# Fitting a minibinder to a sigma factor surface

The surface in question is a mostly helical stretch of a sigma-70 family RNA polymerase sigma factor, where arginines and lysines lie among aliphatic and polar side chains. The binder has 63 residues and two helices. All structures and binding outcomes here are computed, and none has been checked by experiment.

Target sequence: MFEINMTINERLRDIRDLKDAISSLENDKLELEKTYPVQSRRIRKKKARLLVAIRGIKVKRQRMIDLINQLSDENQRKILTLQYIEGVKDKHLVEVSGLKDYREVSSIRQKAIKNLERLQKQLEQPQA

Starting binder: MTEEDREDFAEELAPLLGDIRFIIEDRLAEGGPSTRESAGEQIRMTAEAIEQVIDLFLEEDED

Folding the sequences together gives this model.
């Protein structure tokens, strides 16, 4: 339910793509309330599904934040948070991170992703 | 509340309740690498969604 067999790269991309989705879904809910002030069964169900979707995105983001925060390297946590949680665009990432150049950013990101893959596999170990 | 409303209410609520149980059993009790603080936040977000679903379906039940 919470977990999908996705690579870390797929999860990070998914979360980045959903960055603005919460606001969009909340606006959709407000538009339903504005358009249909008297709630029918159908409108009530649509609003409930928007609420569930918003919660799902928030939980996905929180889980990835949790994994990132388990990385011991401060720069690894910083780069992934800036790029995928806060949505800082690639062209601004060097400046906002305070790192020397994009080569350094790219190296740190690759190491961070490999470390997260290791952590994710540890969570999925079947060694009961 | 009509039977159809009750069915819709149950359909939307059940996965949220299941999610809370999963977070408690998997994130809090198992003690994996995830943080307890993060699990608490996930529970709070899910509880908020439950309250909002309750408001949508049960607010109009005035009998």
């Amino acid at each position: 339910m919470f977990e999908i067999n996705m690579t870390i790269n797929e999860r990070l991309r998914d979360i980045r793509d959903l960055k603005d989705a919460i606001s969009s879904l909340e606006n959709d809910k407000l538009e339903l309330e504005k358009t249909y002030p008297v709630q029918s069964r159908r409108i009530r169900k649509k609003k409930a599904r928007l609420l569930v979707a918003i919660r799902g995105i928030k939980v996905k983001r929180q889980r990835m934040i949790d994994l990132i925060n388990q990385l011991s390297d401060e720069n690894q946590r910083k780069i992934l948070t800036l790029q995928y949680i806060e949505g800082v665009k690639d062209k601004h990432l060097v400046e906002v991170s305070g790192l020397k150049d994009y080569r350094e950013v790219s190296s740190i990101r690759q190491k961070a992703i490999k470390n997260l893959e290791r952590l994710q596999k540890q969570l999925e170990q079947p060694q009961a | 509340m009509t039977e159809e409303d009750r069915e819709d209410f149950a359909e939307e609520l059940a996965p949220l309740l299941g999610d809370i149980r999963f977070i408690i059993e998997d994130r809090l009790a198992e003690g994996g690498p995830s943080t307890r603080e993060s699990a608490g936040e996930q529970i709070r977000m899910t509880a908020e969604a439950i309250e909002q679903v309750i408001d949508l379906f049960l607010e109009e039940d005035e009998d």

Each variant is built on, and compared with, the best design so far, called the reference. Substitutions always refer to the binder. The first reference is the starting binder, which cannot be placed reliably on the target.

## L16I and D19E

Both substitutions are conservative and lie in helix 1, where the original contacts are unknown. With them introduced, predicted affinity holds about steady. The binding mode remains unresolved, and neither is kept.

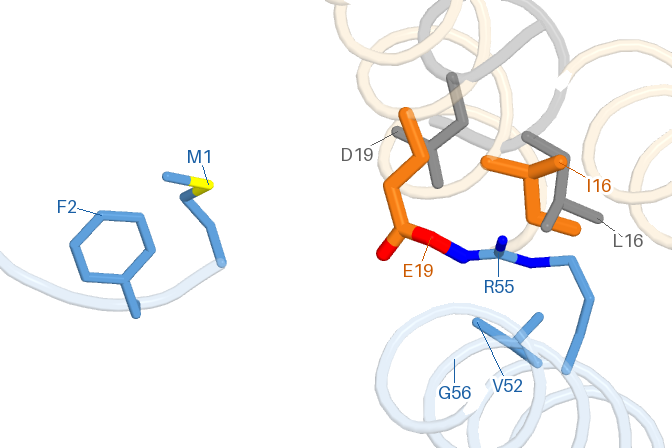
L16I and D19E with target M1, F2, V52, R55 and G56, showing old side chains in gray, new ones in orange and target residues in blue. These views use one predicted model apiece and draw its polar contacts as dashes; the text counts only contacts that most of the models share.

## P33N and T46Y

In helix 2, a proline becomes an amide and a threonine a large aromatic; neither original has an identifiable partner. Versus the reference, this variant is probably the weaker binder. It offers no dependable contacts to explain why.

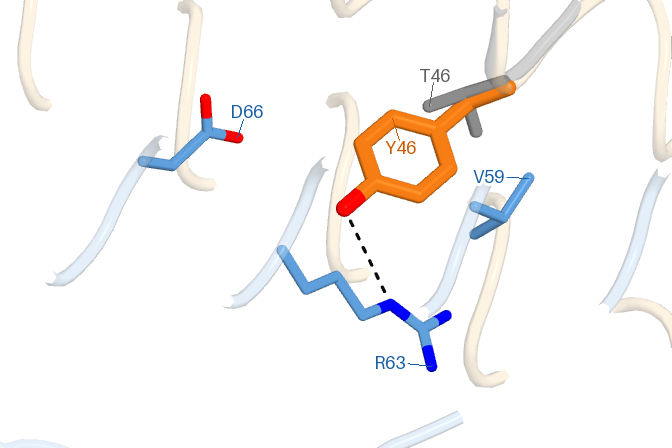
T46Y with target V59, R63 and D66.

## E11P, F22W and L56R

Helix 1 receives proline and tryptophan, and helix 2 arginine, again at positions with unknown contacts. In silico, affinity declines. The binder's placement stays uncertain, although proline may disturb the helix and arginine may be repelled by the basic surface.

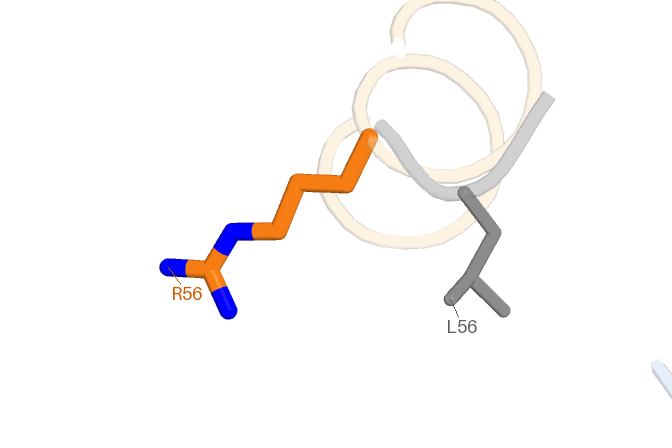
L56R, with no target residue close enough to be drawn.

## D8L, D19R and Q52H

These substitutions replace two helix 1 aspartates and a helix 2 glutamine, none with assigned partners. Bearing them, the binder is predicted to bind less strongly. No reliable arrangement emerges, but losing negative charge plausibly hurts against so many target arginines.

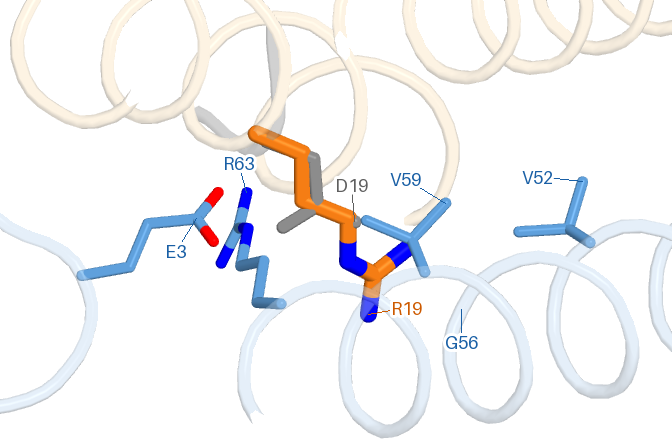
D19R with target E3, V52, G56, V59 and R63.

## F22D, E30L and E60P

Helix 1 trades an aromatic for an acid and an acid for leucine, while the tail loop takes a proline. The old contacts are unknown. Put simply, the modelled binder sticks far more tightly, and this variant becomes the reference.

A well-defined complex now appears. Binder D22 forms a salt bridge with target R63, and binder L30 nestles against target D66, L67, Q70 and L123. Both make chemical sense: an acid meets a base, and leucine offers a nonpolar surface where glutamate would face another acid. Binder P60 makes no lasting contact, though the three contributions cannot be separated.

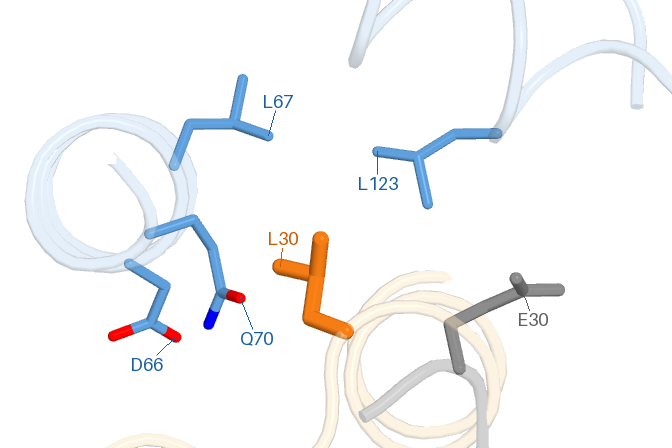
E30L with target D66, L67, Q70 and L123.

## M45E and E59L

Binder M45, in helix 2, rests against target R55, and binder E59, in the tail, forms a salt bridge with target R44. For this pair, predicted binding goes down.

The new E45 pairs with target R55, while the new L59 has no steady partner. The added salt bridge apparently fails to repay the lost methionine packing and tail contact.

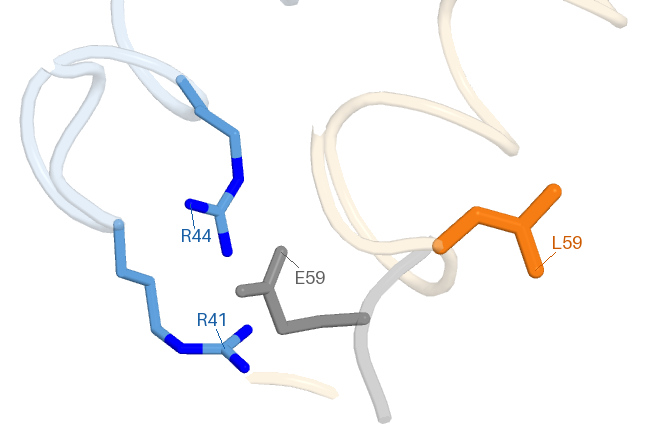
E59L with target R41 and R44.

## A49G and E59F

Binder A49, in helix 2, touches target R55, while the tail's E59 pairs with target R44. With both replaced, computed affinity falls sharply.

The complex is no longer well defined. Glycine may loosen the helix, and phenylalanine cannot supply a polar partner for arginine.

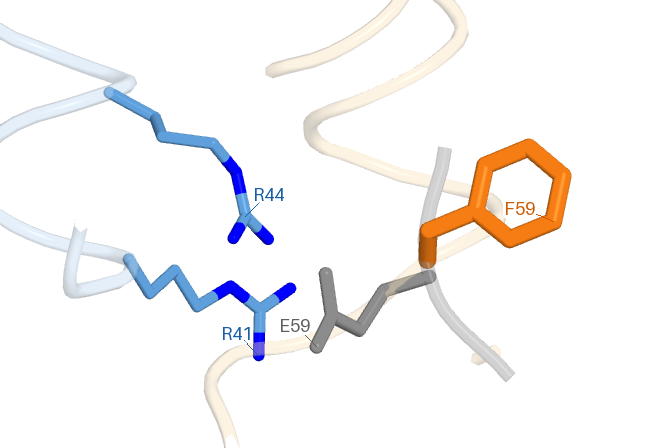
E59F with target R41 and R44.

## M1E, D5A and A49Q

Binder M1 has no stable contact, D5 in helix 1 forms salt bridges with target R41 and K45, and binder A49 meets target R55. Against the reference, this variant is probably a much weaker binder.

Neither the new E1 nor A5 engages the target. Binder Q49 hydrogen bonds to the backbone of target L51 and lies against L51, V52 and R55. Other contacts shift: binder D8 and E11 pair with target R49, while binder L56 loses its backbone hydrogen bond to target R44. The missing D5 bridges, or the adjustment around a longer glutamine, may outweigh the gains.

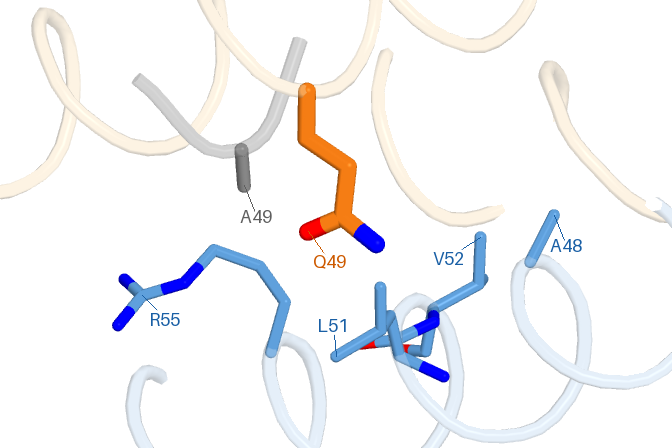
A49Q with target A48, L51, V52 and R55.

## P15F, L30W and E59N

In helix 1, binder P15 touches target V52, and binder L30 occupies the patch around target L67 and L123. The tail's E59 pairs with target R44. In silico, affinity drops far below that of the reference.

No new contacts can be trusted. The aromatics may be too bulky, but the tail also changes.

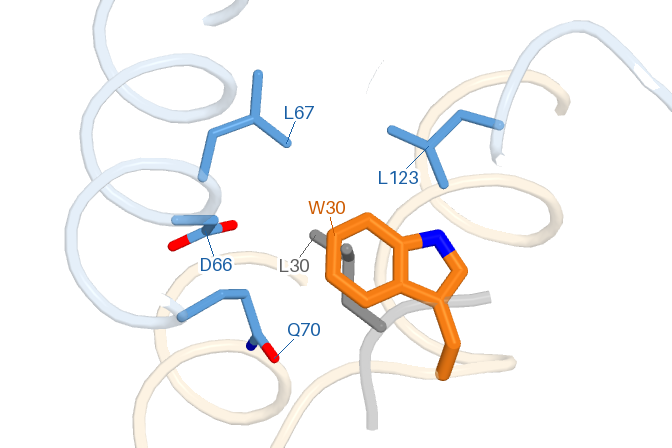
L30W with target D66, L67, Q70 and L123.

## L30Y and E59D

Tyrosine replaces the leucine beside target L67 and L123, and the acid paired with target R44 is shortened. So altered, the binder is expected to bind much less strongly.

Its position becomes uncertain even though its charge is preserved. A poor fit for aromatics at binder position 30 would agree with the previous variant, but both also shorten residue 59.

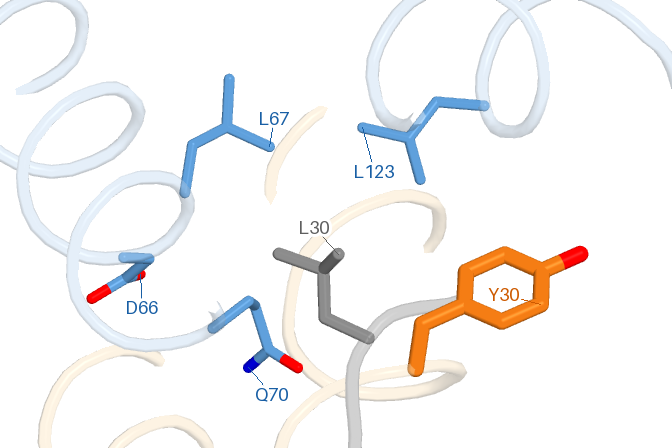
L30Y with target D66, L67, Q70 and L123.

## E59W and E62W

Two tail glutamates become tryptophans: E59, the partner of target R44, and E62, which has no steady contact. In short, the binder is predicted to stick far less tightly.

It has no clear docking position. Removing two acids may reduce attraction to this basic surface.

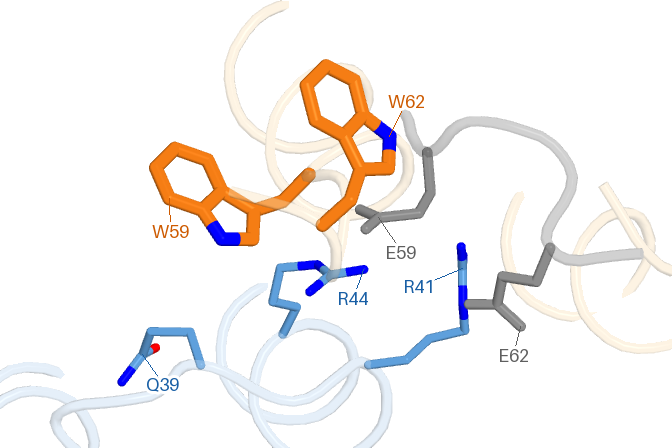
E59W and E62W with target Q39, R41 and R44.

## L16Y and L56F

Binder L16, in helix 1, lies against target V52 and R55. Binder L56, in helix 2, contacts target R44, K47 and A48, with a backbone hydrogen bond to R44. Here, computed binding goes down steeply.

The new contacts are unresolved, but one or both sites may lack room for a rigid ring.

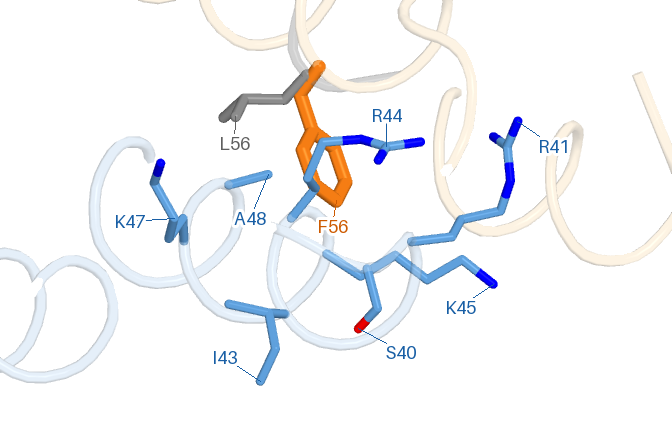
L56F with nearby target residues, including R44, K47 and A48.

## E12Y and L16W

In helix 1, binder E12 forms a salt bridge with target R49, and binder L16 covers target V52 and R55. With these aromatics introduced, predicted affinity falls a long way.

The binder again lacks a reliable placement. Crowding at its position 16 would fit both ring substitutions tried there, although neither is tested alone.

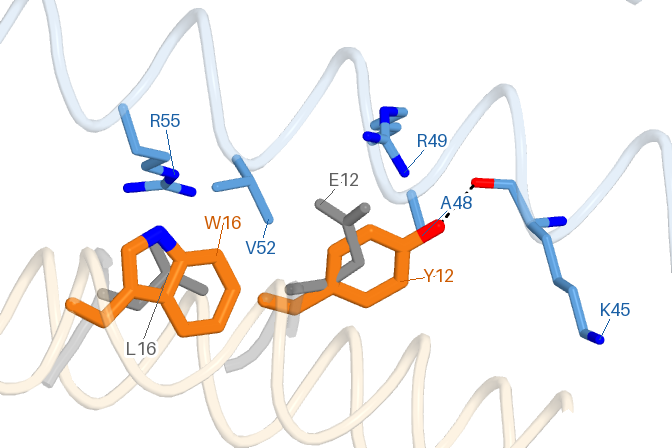
E12Y and L16W with target K45, A48, R49, V52 and R55.

## A49T and E59Q

The alanine against target R55 becomes threonine, and the glutamate paired with target R44 becomes its neutral amide. Versus the reference, this variant is probably the stronger binder, and both substitutions carry forward.

Binder T49 reaches target L51 as well as R55. Binder Q59 stays against target R44, with a backbone hydrogen bond in place of the salt bridge. Elsewhere, binder V53 gains contact with target A48, while binder P15 eases away from target V52. Threonine may add useful packing without glutamine's length, and Q59 keeps glutamate's reach and polarity. Either could account for the gain.

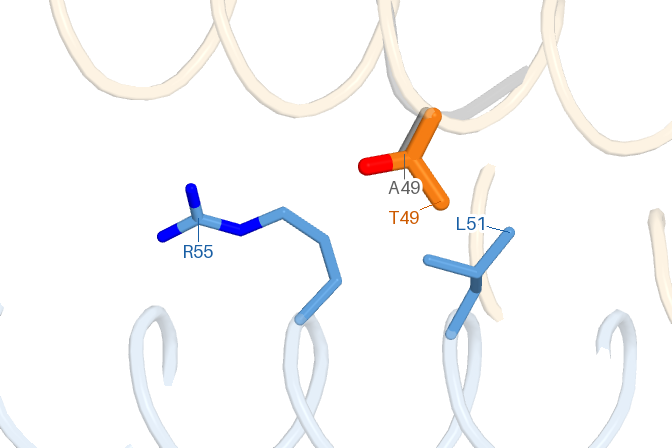
A49T with target L51 and R55.

## E12Y and L56Q

In the new reference, binder E12 still pairs with target R49, and binder L56 sits against target R44, K47 and A48. In silico, this variant's affinity declines.

Binder Y12 touches target A48 and R49, replacing the salt bridge with a hydrogen bond. Binder Q56 keeps leucine's contacts, but binder V53 loses target A48. Poorer nonpolar packing, the lost charge, or both may be responsible.

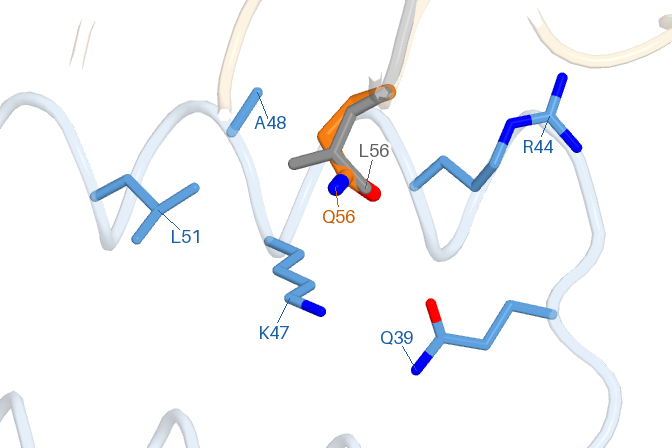
L56Q with target Q39, R44, K47, A48 and L51.

## P15I, L58M and E62D

Binder P15 only grazes target V52, L58 in helix 2 has no steady partner, and the tail's E62 just brushes target V38 and S40. Bearing these substitutions, the binder has roughly unchanged predicted strength, so the reference stands.

Binder I15 and E12 now meet target V52, binder D62 meets target V38, and binder F57 gains a backbone hydrogen bond to target R41. The salt bridge from binder E12 to target R49 disappears, perhaps offsetting these additions.

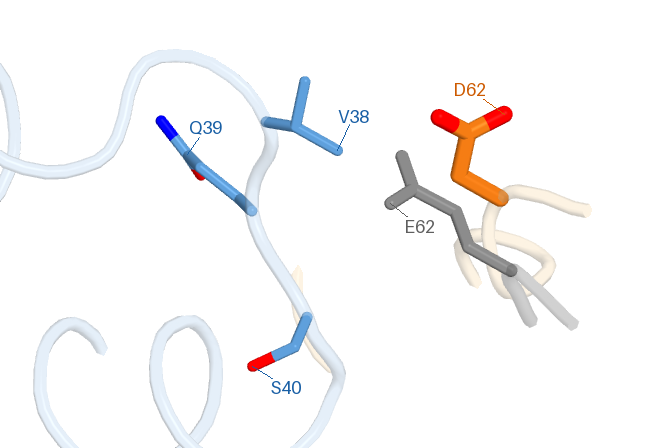
E62D with target V38, Q39 and S40.

## What this target wants from a binder

The best design carries F22D, E30L, A49T, E59Q and E60P, and is predicted to bind far better than the start.

Final binder: MTEEDREDFAEELAPLLGDIRDIIEDRLALGGPSTRESAGEQIRMTAETIEQVIDLFLQPDED

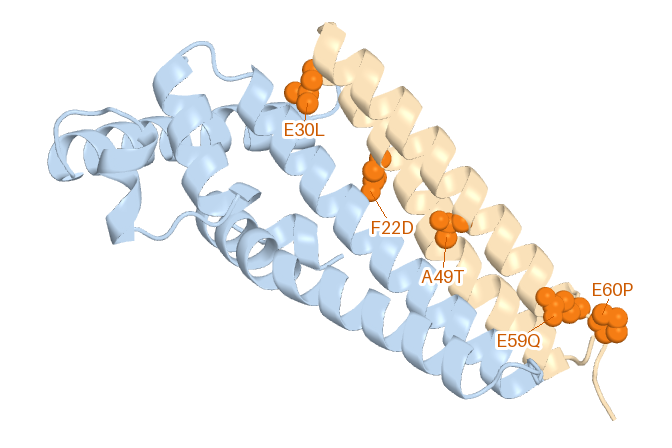
The final complex, with the target in pale blue, the binder in pale orange and side chains that differ from the start as orange spheres.

The predictions favor acids facing the target's basic residues. Binder D5, D8 and D61 serve the cluster of target R41, R44 and K45, binder E12 meets target R49, and binder D22 and D26 meet target R63.

They also favor moderately sized nonpolar side chains: binder L16 against target V52 and R55, binder L30 against target L67 and L123, and binder L56 against target R44, K47 and A48. Binder I23, M45, V53 and F57 extend this packing. A compact threonine suits binder position 49, and glutamine at 59 suggests that charge is dispensable there. Binder T35, S38 and Q42 add hydrogen bonds along target R55, Q62, D66 and Q70.

The predictions argue against aromatics at binder positions 16, 30 and 56, shorter or hydrophobic residues at 59, glycine or glutamine at 49, and removing the salt-bridging acids of helix 1. Because every variant combines substitutions, each preference at a single position remains an inference.